The target is an HTH LytTR-type domain-containing protein from Bacillales, and the sequence here may be just one domain of it. The site is a mostly helical surface that combines a hydrophobic patch with polar and charged side chains.

Target sequence: MHILSVTSCPDGLSGIYNLSVDAVNYMEGDSAQRRVVIYTLTDVFYMPGSIKFWQTALNNSGYAFADIDRNILVNSANVKLLDSDKKEAYFDYEIKKQSQRCGIAFHKYKVHELFIRTFNPDVVIR

The binder is a nanobody (VHH) that starts as: QVQLVESGGGLVQAGGSLRLSCAASGSSISNDIVGWYRQAPGKQRELVAAISSFNRTAYADSVKGRFTLSRDNAKNTVYLQMNSLKPEDTAVYYCNVNGDESYWGQGTQVTVSS

Modelled complex:
């Protein structure tokens, strides 16, 4: 089990929080600000660095984070539903208008679908 | 300019084994996702197996338990070990880097006789 040191605001004014990697649904790179935005089911956090650095660090630590689109890194273990028509990953089985989702690059969709099905056999494909 | 060459296909009896190779030249594929696809006559090309840059593997249900991927970065090559082959595995097999559907090599023919 691994813990990330993060902030709850982009400027660091919130101070440091400890966030379990297991709670991370996805990350979004913000190269202009040299930071990563972290999305859990309920909250948004921030830490410095790049998507490439964090993918490498997390995946060499036993996690399965996938670069499903430009600047988007998804925690494959937390994907619950894949929409094969829209090429989107969701982090809940019951999808609503405002449900958290990530788009998957169309040319990568089949490969990521296969990996996610392999690592999350309970994932729903619609 | 990565160039991919598939090899190792052939004629084999049902229950037999073959090992396919996907050899890359021009650039290293050590940090790439490599997928193996197959296409039987009159059918769509289908993804059967993939290996990630972190050496995690995934398999289509139709080949799971029979096919095994491995990567040898020193040789810039990905291998597909195919065991317990069935006539329905008969197809041209292609490898592909990072899901780039704009490039396909010649492939290698696998024919499984009953």
């Amino acid at each position: 089990m691994h813990i990330l040191s993060v902030t709850s605001c982009p400027d660091g004014l919130s101070g440091i929080y400890n966030l379990s990697v297991d709670a991370v649904n996805y990350m979004e790179g913000d190269s202009a600000q040299r930071r990563v935005v972290i999305y859990t089911l309920t909250d948004v956090f921030y830490m410095p660095g790049s998507i490439k650095f964090w993918q490498t660090a997390l995946n060499n630590s036993g996690y399965a984070f996938a670069d499903i689109d430009r600047n988007i890194l998804v925690n494959s273990a937390n994907v619950k539903l894949l929409d094969s028509d829209k090429k989107e990953a969701y982090f809940d089985y019951e999808i609503k208008k405002q449900s958290q989702r990530c788009g998957i690059a169309f040319h990568k969709y089949k490969v990521h679908e296969l990996f996610i099905r392999t690592f999350n056999p309970d994932v729903v494909i619609r | 300019q990565v160039q991919l060459v598939e090899s190792g296909g052939g004629l084999v009896q049902a229950g037999g084994s073959l090992r396919l190779s996907c050899a890359a030249s021009g650039s290293s594929i050590s940090n790439d996702i490599v997928g193996w696809y197959r296409q039987a006559p009159g059918k769509q090309r289908e993804l059967v197996a993939a290996i990630s840059s972190f050496n995690r593997t995934a398999y289509a249900d139709s080949v799971k338990g029979r096919f095994t991927l491995s990567r040898d970065n020193a040789k810039n090559t990905v291998y597909l070990q195919m065991n317990s082959l069935k006539p329905e595995d008969t197809a041209v097999y292609y490898c592909n880097v990072n899901g780039d559907e704009s490039y396909w090599g010649q492939g290698t023919q696998v024919t499984v006789s009953s």

The structures and the changes in binding all come from computer prediction, not lab measurement. Numbering runs sequentially along each chain and does not follow an antibody scheme.

At the start, CDR2 supplies most of the interface. Binder A50 and S52 rest on target F115, A58 sits against target L114, F115 and T118, and F54 lies across target Q55, T56 and N59. Binder R56 meets target F119 and hydrogen-bonds to the backbone of G62. Outside CDR2, binder I33 touches target V111, L47 covers target K110, V111 and L114, and D61 forms a salt bridge with target R117.

The first variant, S52P/F54I, ranks far worse than the start. Proline still meets target F115, but isoleucine keeps only Q55 and T56, giving up N59. Binder A50 also comes off F115, and new contacts elsewhere do not compensate. Proline may constrain CDR2 unfavorably, though its effect cannot be separated from losing the ring at 54.

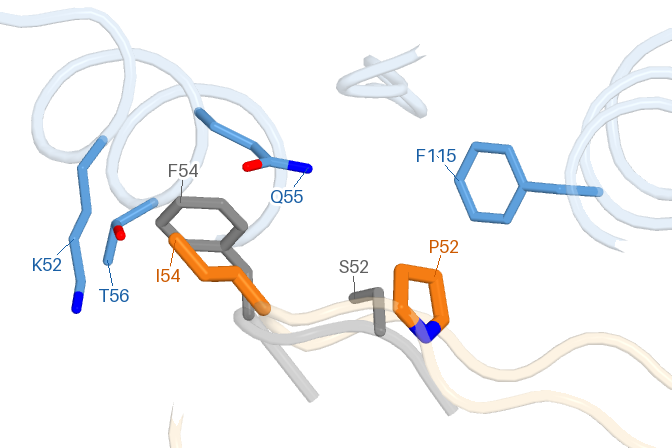
S52P/F54I near target Q55, T56 and F115, with the old binder laid onto the new pose, old side chains in gray, new ones in orange and target residues in blue. Here and below, any dashes link polar atoms that lie close in one sampled model; the text counts only contacts that most of the models share.

F54A/R56I, also made from the start, comes out behind in the prediction. Alanine retains target N59 but lets go of Q55 and T56. Isoleucine lies against target N59, F115 and F119, without arginine's hydrogen bond. The extra packing at 56 may not be enough to cover those losses.

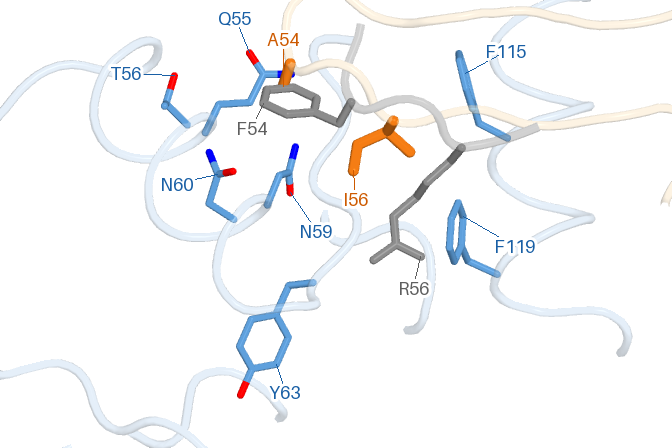
F54A/R56I with target Q55, T56, N59, F115 and F119.

With A58K/N98H, predicted affinity falls sharply. The variant has no reliable modelled placement, so its contacts are unknown. Beforehand, binder A58 is tucked against target L114, F115 and T118, while N98 in CDR3 only grazes H107 and K108. A long, charged lysine plausibly fits poorly where a methyl group sat.

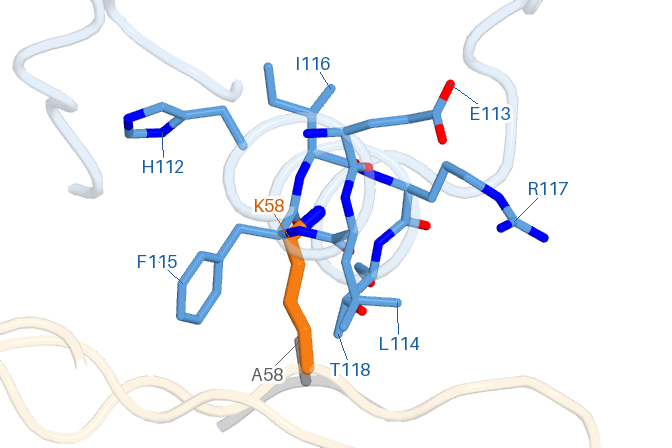
A58K laid onto the earlier design's pose, beside target L114, F115 and T118.

F54K/R56W ranks worse than the start. Tryptophan spreads over target N59, Y63, A64 and F119, but the hydrogen bond to G62 is gone, and lysine merely brushes T56. The broader contact at 56 seems not to make up for leaving position 54 almost idle.

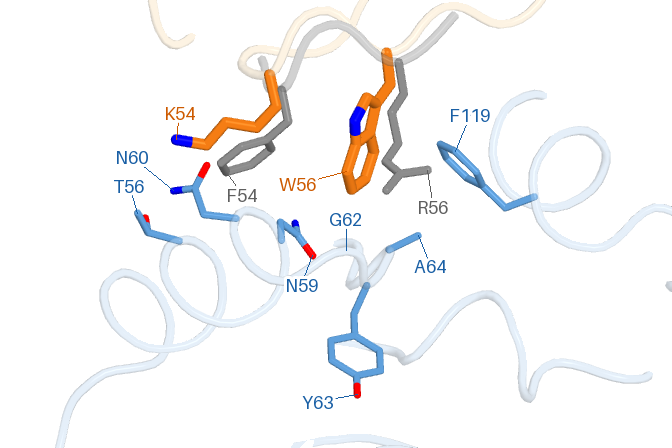
F54K/R56W with target T56, N59, Y63, A64 and F119.

N31D/R56L improves predicted binding and becomes the best design so far. Leucine gives up the hydrogen bond to target G62 and settles against A64 and F119, a sensible nonpolar match. In CDR1, where N31 had no steady contact, aspartate just reaches target K52. Either the packing or the attraction between opposite charges could help, and both changes are carried forward.

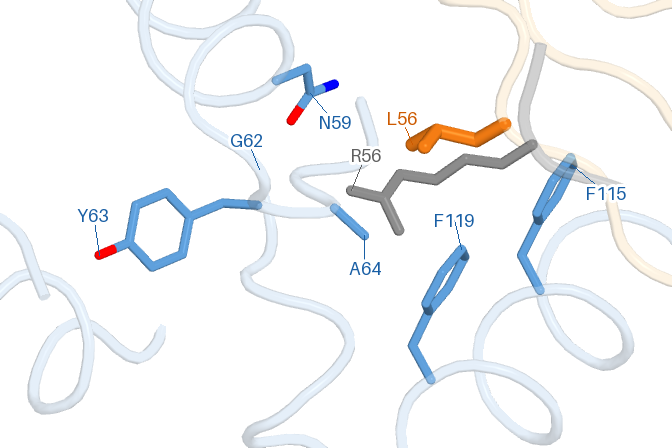
R56L with target G62, A64 and F119.

Adding F54A/L56A to that design greatly reduces predicted binding. Binder A54 holds only target N59, while A56 loses A64 and scarcely reaches F115 and F119. Framework L47 also loses target K110. Trimming both side chains to methyl groups probably leaves CDR2 too little surface to press against the target.

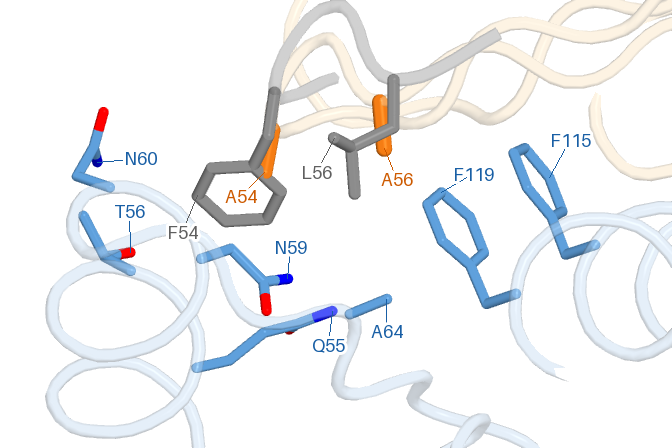
F54A/L56A with target Q55, T56, N59, A64 and F119.

A58Q/Y59R comes out far behind in the prediction, with no dependable pose to read contacts from. In the parent, binder Y59 only skims target L114 and T118, whereas A58 fits closely against that helix. As with A58K, crowding at 58 is a reasonable suspicion, but neither variant isolates it.

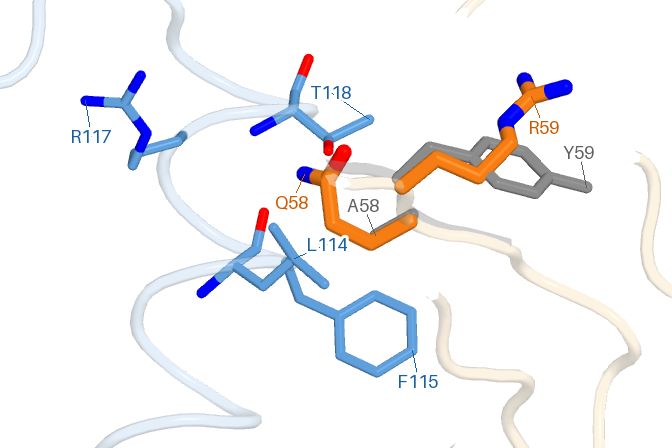
A58Q/Y59R laid onto the earlier design's pose, beside target L114, F115, R117 and T118.

Predicted affinity also falls steeply with A50Y/Y59V, and the binder's placement is again uncertain. Binder A50 sits directly against target F115 in the parent, so there may be no room for a tyrosine ring. Replacing Y59 removes little direct contact, although it could affect how the nanobody supports CDR2.

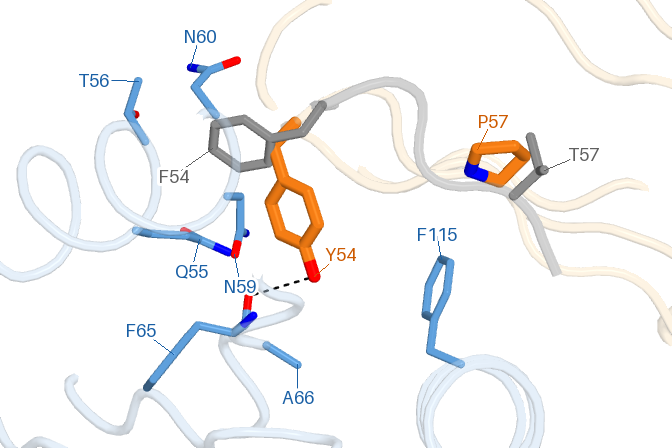
A50Y/Y59V with target V111, L114 and F115.

F54Y/T57P ranks far worse than the best design so far. Tyrosine keeps target Q55 and N59 but loses T56. Proline, like the threonine before it, only brushes target F115, T118 and F119, and binder D31 gains a salt bridge to target K52. These contacts hardly explain so large a drop, which might instead reflect backbone strain from proline.

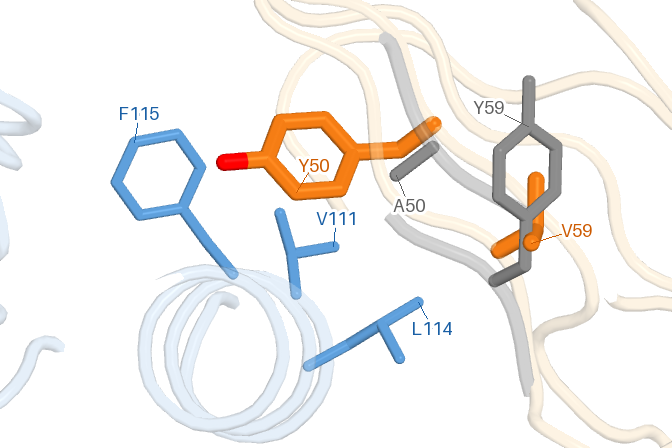
F54Y/T57P with target Q55, T56, N59 and F115.

With F54L/N55G, predicted binding is much reduced. Leucine holds target Q55 and T56 but misses N59, and binder S52 comes away from target F115, although the salt bridge from D31 appears again. Binder position 55 makes no lasting contact before or after, so any effect of glycine is probably indirect, perhaps through a looser loop.

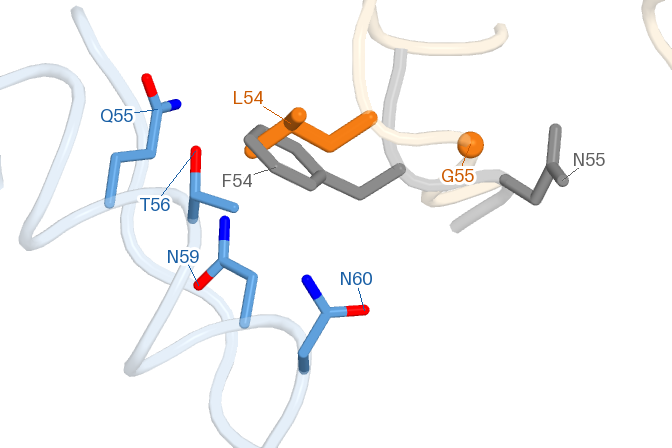
F54L/N55G with target Q55, T56, N59 and N60.

L56I/G99A leaves predicted binding essentially unchanged. Isoleucine keeps target A64 and F119 and adds F115. In CDR3, alanine lightly touches target H107, K108 and V111, where glycine grazed only H107. Both conservative changes appear tolerated, but the best design so far remains N31D/R56L.

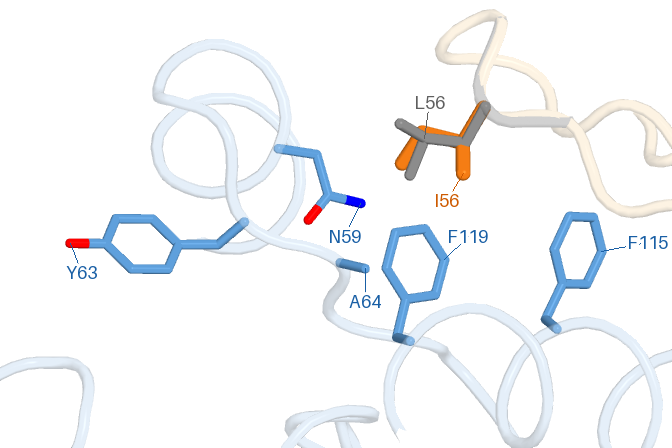
L56I with target A64, F115 and F119.

S52I/L56F comes out well behind in the prediction, by a large margin. Isoleucine still meets target F115, while phenylalanine lies on N59, F115 and F119 and leaves A64. Binder A50 loses F115, and D31 gains its salt bridge. The two larger residues may crowd each other around F115, so simply adding hydrophobic bulk seems insufficient.

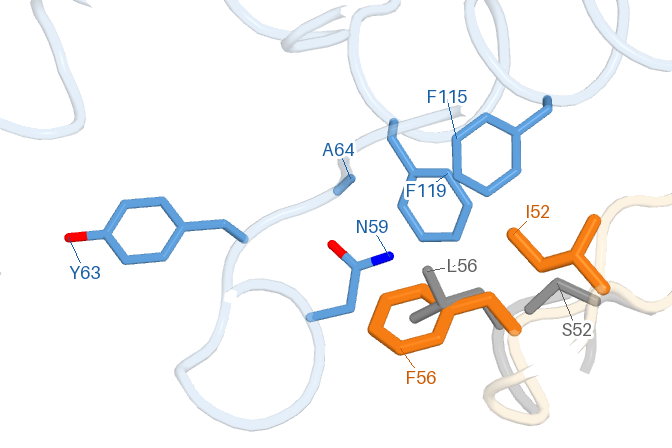
S52I/L56F with target N59, A64, F115 and F119.

Predicted affinity rises with S52F/N98H, making it the best design so far. Phenylalanine spans target V111 and F115, where serine met only F115. Histidine turns a marginal CDR3 position into a close contact, hydrogen-bonding to the backbone of target H107 and resting against K108 and V111.

The neighbors adjust too. Binder A50 moves from target F115 to V111, A58 leaves F115, L56 trades A64 for N59, and D31 pairs with K52. The two new rings plausibly improve the fit around V111, though neither can be credited alone. Histidine's place here also makes lysine the likelier problem in A58K/N98H.

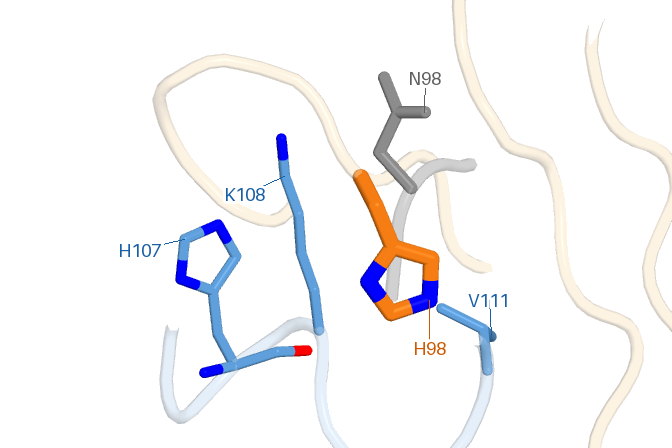
N98H with target H107, K108 and V111.

On that background, F54S/G99A ranks better and is carried forward. Serine gives up the ring's contacts with target Q55 and T56, but keeps N59 and hydrogen-bonds to N60. Next door, binder S53 gains a hydrogen bond to target Q55. A99 preserves the backbone hydrogen bond to target H107 that G99 makes in the parent, while binder H98 now leans on H107 and L56 regains target A64.

A small hydroxyl side chain may suit this amide-rich stretch, offering a hydrogen bond that alanine at 54 could not. However, the earlier changes at 54 had different partners and lacked F52 and H98, so the comparison is not clean.

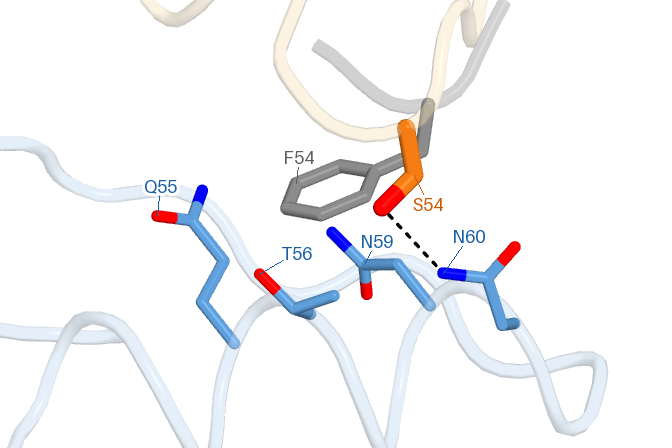
F54S with target Q55, T56, N59 and N60.

T57N/A99V sharply reduces predicted binding. Position 57 stays in slight contact with target T118 and F119, but valine loses the backbone hydrogen bond to H107. The bonds from binder S53 to target Q55 and from S54 to N60 also disappear. S54 bonds to target N59 instead, and binder D100 meets H107. Branched valine may displace CDR3, though T57N could also be disturbing CDR2.

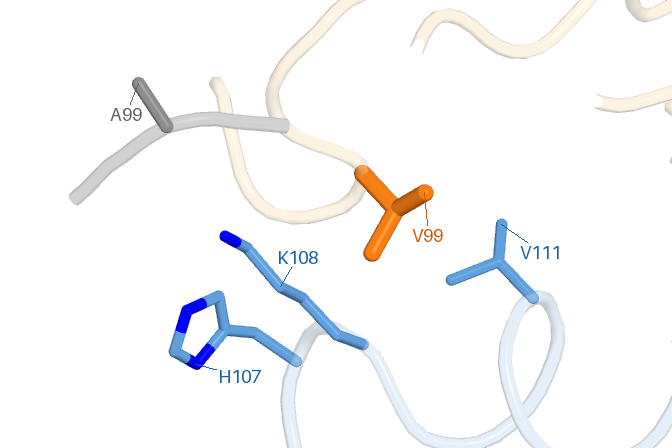
A99V near target H107, K108 and V111, with the old binder laid onto the new pose.

F52N/H98N comes out behind the best design so far in the prediction. Binder N52 keeps only target F115 and N98 only K108, so both lose V111, and the hydrogen bond from 98 to H107 goes. Binder A50 and A58 return to F115, S53 loses its bond to Q55, and S54 switches its bond from N60 to N59. This supports the idea that the two rings together help seat the binder.

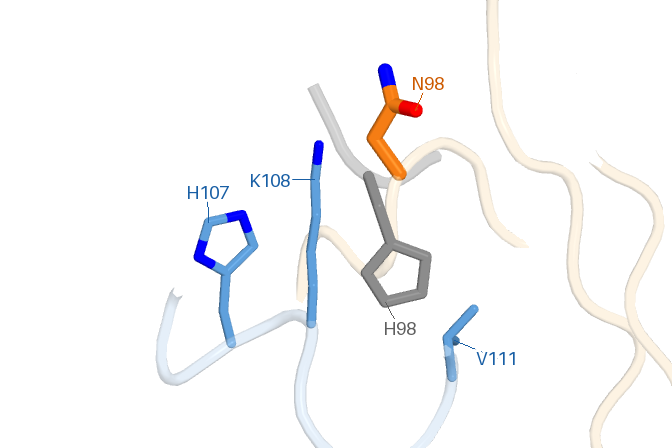
H98N with target H107, K108 and V111.

The best design overall carries N31D/S52F/F54S/R56L/N98H/G99A. It ranks far better than the start, and its interface is predicted with confidence.

Final sequence: QVQLVESGGGLVQAGGSLRLSCAASGSSISDDIVGWYRQAPGKQRELVAAIFSSNLTAYADSVKGRFTLSRDNAKNTVYLQMNSLKPEDTAVYYCNVHADESYWGQGTQVTVSS

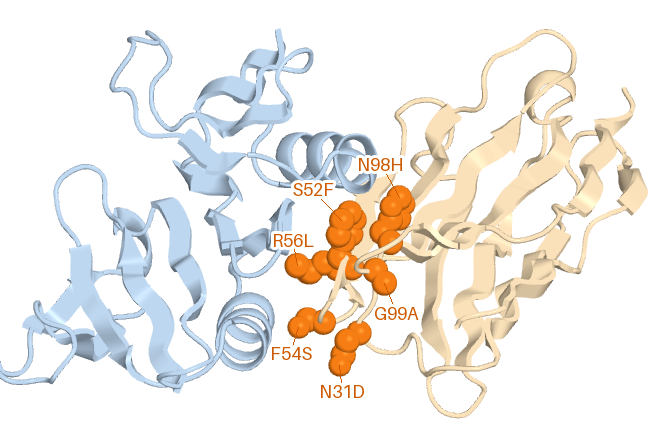
The whole final complex, with the target in pale blue, the binder in pale orange and side chains that differ from the start as orange spheres.

For this target, the predictions favor a hydrophobic center over V111, L114, F115 and F119. On the binder, that means an aromatic ring at 52, a medium aliphatic residue such as leucine at 56, and small side chains at 50 and 58, supported by I33 and L47. Around that center they favor polar partners: histidine at 98 and a small residue at 99 to bond with target H107, serines at 53 and 54 for target Q55 and N60, and aspartate at 31 facing target K52, although that salt bridge also appears in variants that rank far worse.

The predictions disfavor bulk at binder 50 or 58, proline at 52 or 57, valine at 99, and shortening CDR2 side chains without providing a replacement interaction. Every variant combines two changes, so each of these preferences is an inference from pairs.